The target is a DUF86 domain-containing protein from Hyphomicrobiales.

Target sequence: MLDIRGEIAGIRDLTKDVAFETFAGSWAMTRAVQHALLIIAEAAKHVPPDLKALEPSVPWRQIYGLGNMLRHEYRRIDPVVVWSVVTDHLASLDAAAAAIHDRVPDE

Starting minibinder sequence: SPARAARLRRQRRNLRRHVRPLAARLAAVRRRGGGSPRAKDEIATLEQNEQRLEDLYLGPFRQ

The predicted pose of the binder on its target:
């Protein structure tokens, strides 16, 4: 199992004290964050439905929508969209990661 | 349900906040004369990203 919580920590470290304009002007930062978010969404996609039902507070439908967007429109996503996920949704992704970790053995 | 309605209201507020810079950029392109092929492509790209934000924030509530 991928370390989804490690991906979230990586996003937080990379974006800590970074202004949006710096983020948006960095092709490397935007791509790194997009890739980390894709990894997180892919892991969430593979969680069995029965386990997802045990964590209804996790916004599974929104995470699926994010994953679909990242897979199909990767090069056309504006940095504003990516930044909105970092600013508004990272805590929800962290909750999903914690739920996955608690329900799925990592060994 | 009251909890679902509250989540929708929060998502609409967040959507508005993030859409504003895209809307401002779109308006700026249109003021500069949006008829050139480059301007038309820029407009289409900005509109697509407005739709991406809409789908992300409101998609879970549409059905």
């Amino acid at each position: 199992m991928l370390d989804i919580r490690g991906e979230i920590a990586g996003i937080r470290d990379l974006t800590k004290d970074v202004a949006f304009e710096t983020f948006a002007g960095s092709w490397a930062m935007t791509r790194a964050v997009q890739h980390a978010l894709l990894i997180i969404a892919e892991a969430a996609k593979h969680v069995p439905p029965d386990l997802k039902a045990l964590e209804p507070s996790v916004p599974w439908r929104q995470i699926y929508g994010l994953g679909n967007m990242l897979r199909h429109e990767y090069r056309r996503i504006d940095p504003v969209v990516v930044w909105s996920v970092v600013t508004d949704h990272l805590a929800s992704l962290d909750a999903a990661a914690a739920a996955i970790h608690d329900r799925v053995p990592d060994e | 349900s009251p909890a679902r309605a509250a989540r929708l209201r929060r998502q609409r507020r967040n959507l508005r906040r993030h859409v504003r810079p895209l809307a401002a950029r779109l308006a700026a392109v249109r003021r500069r004369g949006g008829g050139s092929p480059r301007a038309k492509d820029e407009i289409a790209t900005l509109e697509q990203n407005e739709q991406r934000l809409e789908d992300l924030y409101l998609g879970p509530f549409r059905q």

Every structure and outcome here is a computer prediction, untested by experiment.

## Design 1: Leu22 and Asn49

We begin with phenylalanine in place of the binder's Leu22 and leucine in place of Asn49, and predicted binding is sharply reduced. Originally, Leu22 rests against target Val80, while Asn49 hydrogen-bonds to the target backbone at Arg76 and Asp78. The mutant cannot be placed reliably. A leucine side chain cannot make those bonds, but either mutation could be responsible, and we keep neither.

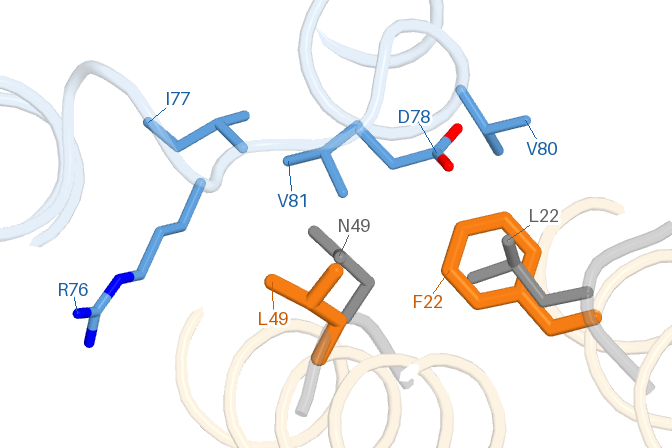
Phenylalanine in place of Leu22 and leucine in place of Asn49, overlaid on the earlier pose, with old side chains gray, new ones orange, and target Arg76, Ile77, Asp78, Val80 and Val81 blue. Each close-up shows one of several predicted models, with close polar atoms joined by dashes; the text counts only contacts that most of the models share.

## Design 2: Arg52

With methionine in place of Arg52, the binder is predicted to bind more tightly. It gives up a salt bridge to target Glu73 and a hydrogen bond to the Arg76 backbone, and the methionine lies against Met69 and Val81, a patch that seems to prefer a nonpolar partner. Some contacts elsewhere disappear, but binder Asp41 and Thr45 now engage target Arg76. This becomes the best design so far.

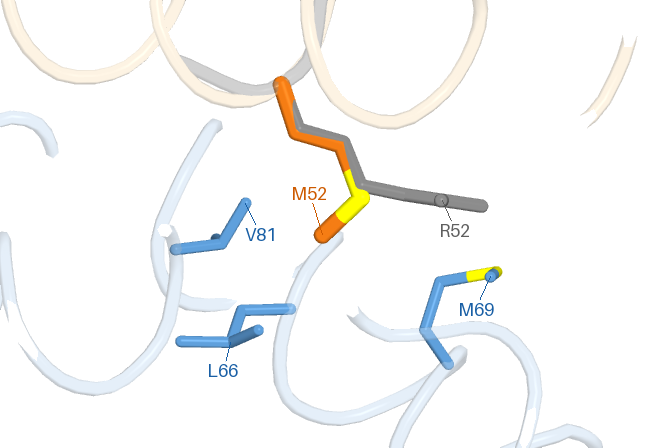
Methionine in place of Arg52 near target Leu66, Met69 and Val81, with the old binder overlaid on the new pose.

## Design 3: Val19 and Gln48

Next come leucine in place of Val19 and methionine in place of Gln48, together predicted to be beneficial. Position 19 has no lasting contact with the target before or after. Met48 keeps the glutamine's contact with target Met69 and adds Arg76. That makes it the likelier contributor, though we cannot separate the two. Both carry forward.

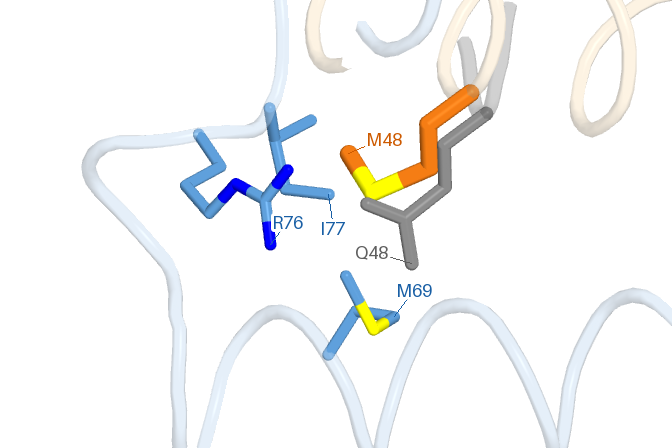
Methionine in place of Gln48, beside target Met69, Arg76 and Ile77.

## Design 4: Asn14

Tyrosine in place of Asn14 is predicted to be damaging. The asparagine only grazes target Asp88, whereas the tyrosine presses against it, and the binder gains contacts elsewhere too. Perhaps a bulky ring is a poor neighbour for that carboxylate, but the contacts alone don't explain the loss. Asn14 stays.

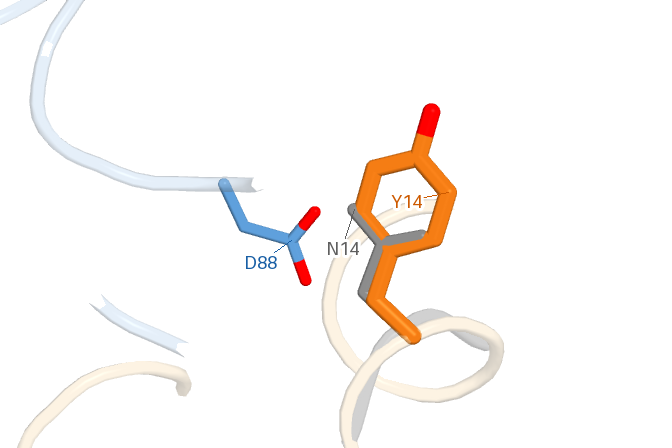
Tyrosine in place of Asn14, next to target Asp88.

## Design 5: Ala44

Now we put arginine in place of Ala44, and predicted binding is essentially unchanged. The alanine hardly reaches target Arg76, and its replacement brings a second positive charge close by. You might expect repulsion to cost something, but long, flexible side chains may be able to turn their charges toward water. We keep the alanine.

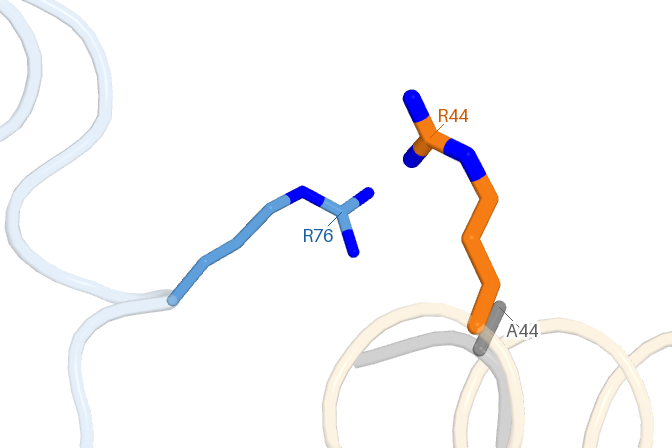
Arginine in place of Ala44, near target Arg76.

## Design 6: Tyr57

A design with arginine in place of Tyr57 is predicted to bind far more weakly. The tyrosine lies against target Ser84, Asp88 and His89 and hydrogen-bonds to Asp88. With arginine, no dependable complex emerges, despite the nearby acid. A long, charged side chain may be hard to accommodate here, and we leave it behind.

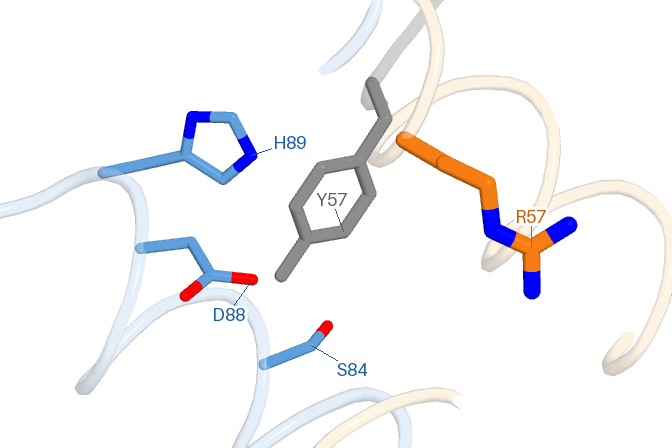
Arginine in place of Tyr57, with target Ser84, Asp88 and His89.

## Design 7: Leu22 and Gly59

Proline in place of Leu22, combined with leucine in place of Gly59, is predicted to be strongly deleterious. In the best design so far, Leu22 contacts target Asp78 and Val80, and Gly59 brushes target Gln62. The mutant's placement is uncertain. Proline could distort the binder's first helix, although we cannot clear the other mutation. Both are dropped.

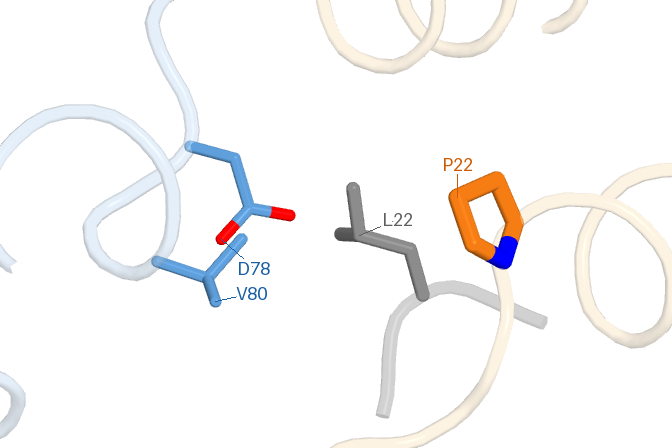
Proline in place of Leu22, beside target Asp78 and Val80.

## Design 8: Arg17

Leucine in place of Arg17 is predicted to be neutral. The arginine forms a salt bridge with target Asp88, while the leucine makes no consistent contact. So the bridge seems to contribute little, as often happens when water competes for the charges. With nothing gained, Arg17 remains.

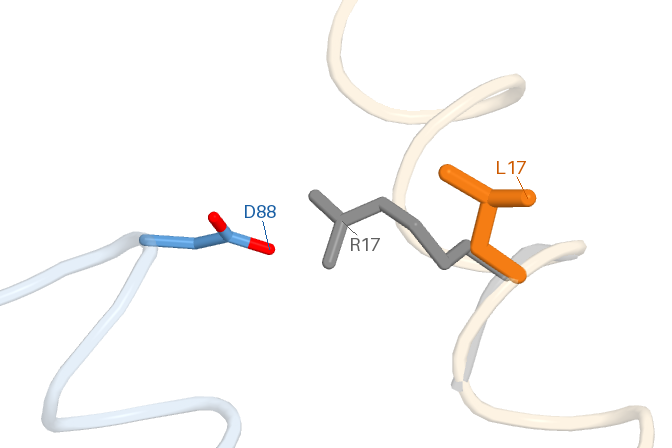
Leucine in place of Arg17, shown with target Asp88.

## Design 9: Gln11

With asparagine in place of Gln11, predicted binding stays about the same. The shorter amide loses a glancing contact with target His89, and binder Arg7 picks up target Ser57. Neither change appears to matter much, and we continue with glutamine.

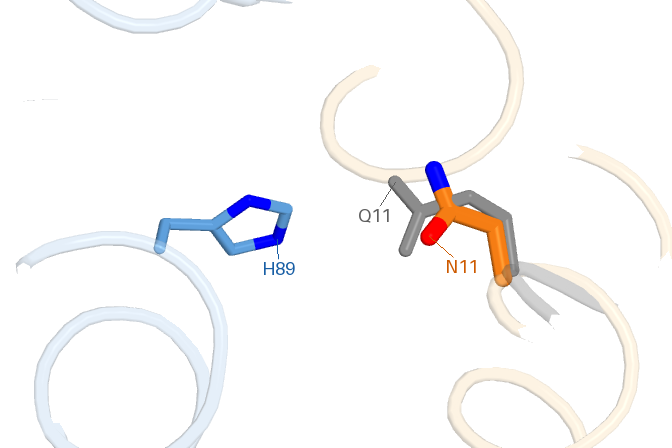
Asparagine in place of Gln11, shown with target His89.

## Design 10: Tyr57

Proline in place of Tyr57 is predicted to be severely damaging. Where tyrosine meets target Ser84, Asp88 and His89, we now have no trustworthy arrangement to inspect. Proline lacks the backbone hydrogen that a helix uses for bonding, so it plausibly disturbs the binder's second helix. We discard it.

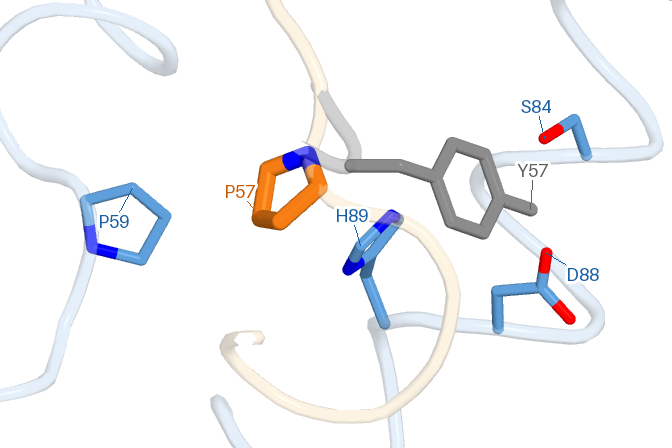
Proline in place of Tyr57, with target Pro59, Ser84, Asp88 and His89.

## Design 11: Asn14

Back on the first helix, lysine in place of Asn14 is predicted to be tolerated, with no real gain. Like tyrosine, it makes fuller contact with target Asp88, yet no salt bridge appears. A flexible chain may simply fit more easily than a ring. The best design so far stands.

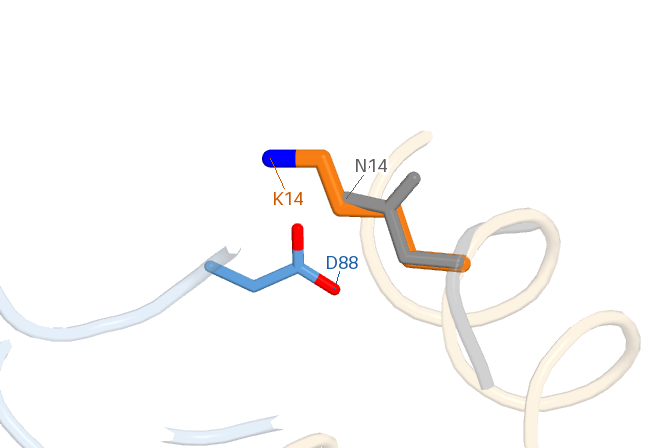
Lysine in place of Asn14, next to target Asp88.

## Design 12: Pro60

Predicted binding is reduced with glycine in place of Pro60. The binder's proline sits against the target's Pro59, whereas glycine only skims target Gln62. Binder Met52 also loses target Leu66, and binder Leu56 loses its packing against Gln62. Swapping a rigid ring for a flexible residue may loosen this whole stretch, so we retain proline.

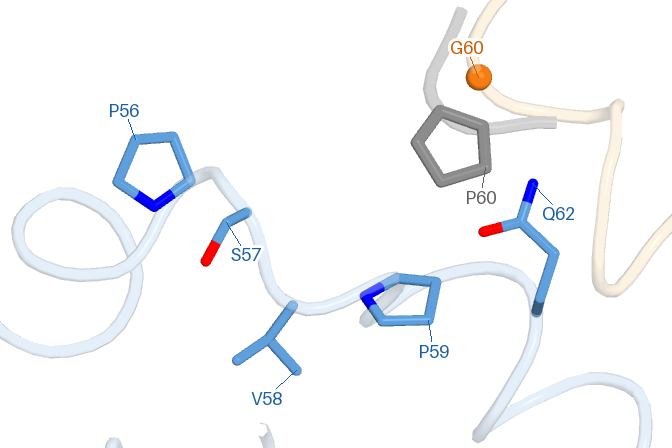
Glycine in place of Pro60, with target Pro56, Ser57, Val58, Pro59 and Gln62.

## Design 13: Leu53

Put tyrosine in place of Leu53, and the design is predicted to bind much more weakly. Leucine makes a hydrophobic contact with target Val81, while the tyrosine mutant finds no convincing position on the target. The space is probably too tight for a large ring with a polar tip. Leu53 stays.

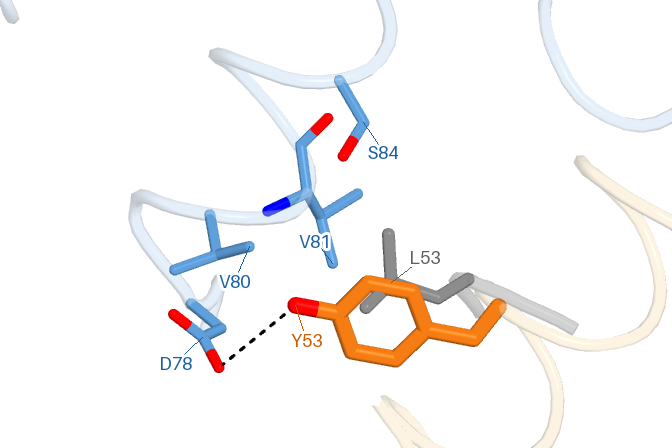
Tyrosine in place of Leu53, with target Asp78, Val80, Val81 and Ser84.

## Design 14: Gln11

Arginine in place of Gln11 is predicted to be deleterious. It exchanges a faint contact with target His89 for a hydrogen bond to the target backbone at Ser57. That sounds like a good trade, so the contacts don't account for the outcome. We set the mutation aside.

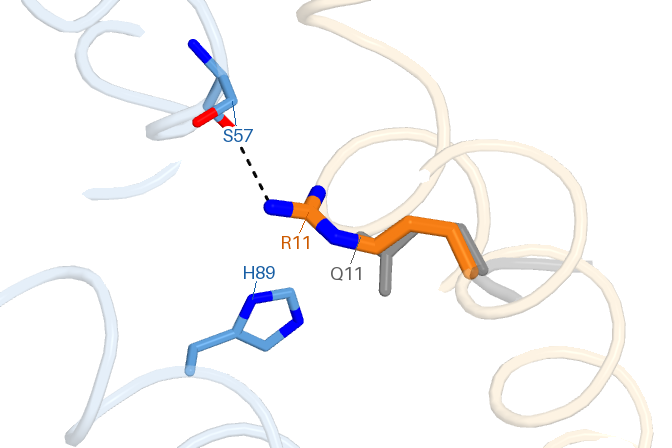
Arginine in place of Gln11, with target Ser57 and His89.

## Design 15: Leu53

With proline in place of Leu53, predicted binding is greatly reduced. The complex is too uncertain to show what replaces the leucine's contact with target Val81. Proline probably both fills that space poorly and strains the helix, and again we keep leucine.

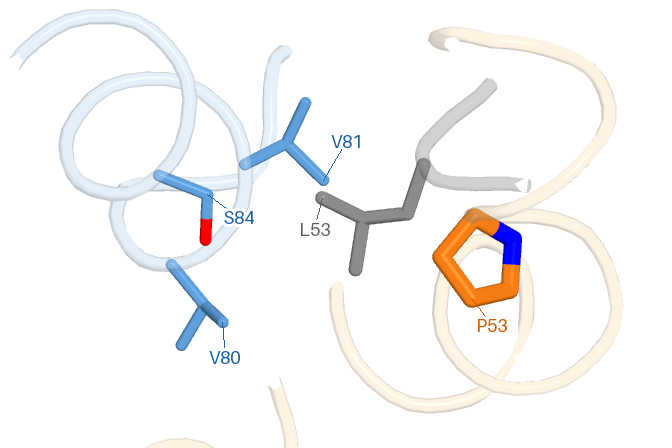
Proline in place of Leu53, near target Val80, Val81 and Ser84.

## Design 16: Tyr57

Alanine in place of Tyr57 is predicted to be advantageous. The ring's packing and its hydrogen bond to target Asp88 vanish, leaving a light touch on His89, and binder Arg17 loses its salt bridge. In return, binder Asn14 hydrogen-bonds to Asp88, and binder His18 and Leu53 reach target Val80.

A small, helix-friendly residue may let both helices settle more snugly. This also suggests that arginine and proline fare badly because of what they introduce, since the tyrosine itself is dispensable. We carry alanine forward.

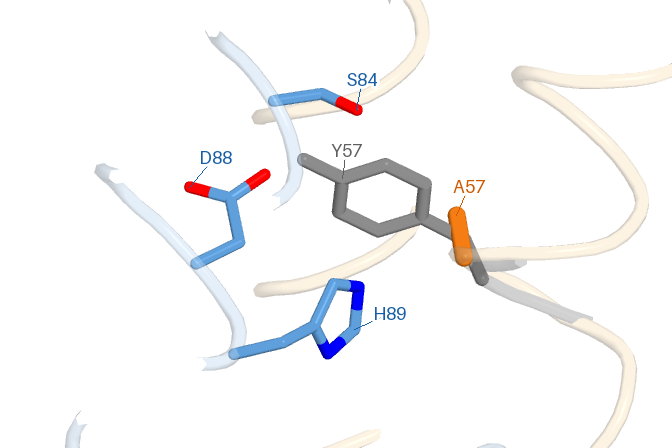
Alanine in place of Tyr57, with target Ser84, Asp88 and His89.

## Design 17: Met52 and Pro60

Histidine in place of Met52 and alanine in place of Pro60 are together predicted to be highly damaging. Methionine nestles among target Leu66, Met69, Ile77 and Val81, and the more polar histidine keeps only Val81. Alanine turns the proline's packing against target Ser57 and Pro59 into marginal contacts. Binder Gln63 gains target Pro56, but binder Leu56 loses a backbone hydrogen bond to target His89. Lost packing at either position could be responsible, and we take neither mutation.

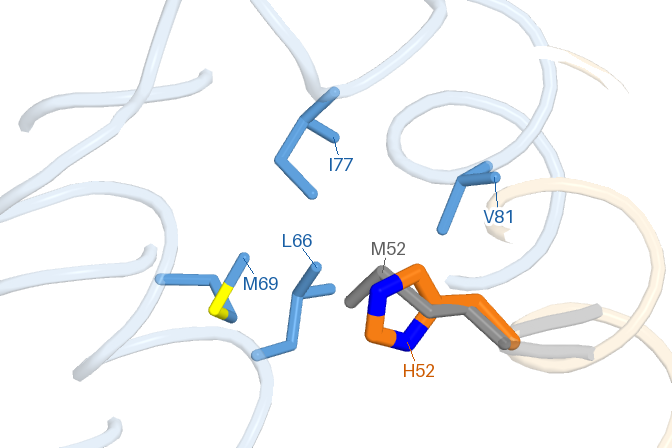
Histidine in place of Met52, with target Leu66, Met69, Ile77 and Val81.

## What the predictions favor

The best design overall is design 16, predicted to bind much more tightly than the start, with a confidently modelled interface. It has leucine in place of Val19, methionine in place of both Gln48 and Arg52, and alanine in place of Tyr57.

Final sequence: SPARAARLRRQRRNLRRHLRPLAARLAAVRRRGGGSPRAKDEIATLEMNEQMLEDLALGPFRQ

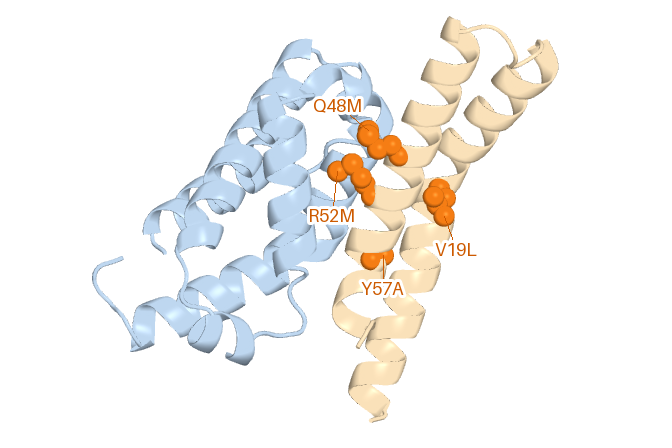
The final complex, with the target pale blue, the binder pale orange, and side chains that differ from the start as orange spheres.

So what does this target want? The predictions favor nonpolar side chains along the binder's second helix: methionine at 52 for the patch formed by target Leu66, Met69, Ile77 and Val81, leucine at 53 against target Val80 and Val81, and probably methionine at 48. Binder Leu56 extends that surface to target Gln62 and Val85. Position 57 does best with a small alanine, and position 60 with proline.

Around this core, the modelled binder offers polar partners, though their individual worth is largely untested: Asn14 and His18 for target Asp88, Arg25 for target Asp78, Thr45 for target Arg76, and Asn49 for the target backbone.

The predictions argue against proline at binder positions 53 and 57, tyrosine at 14 and 53, arginine at 11 and 57, and glycine at 60. Here they favor intact helices and well-fitted nonpolar packing over simply adding bulk or charge.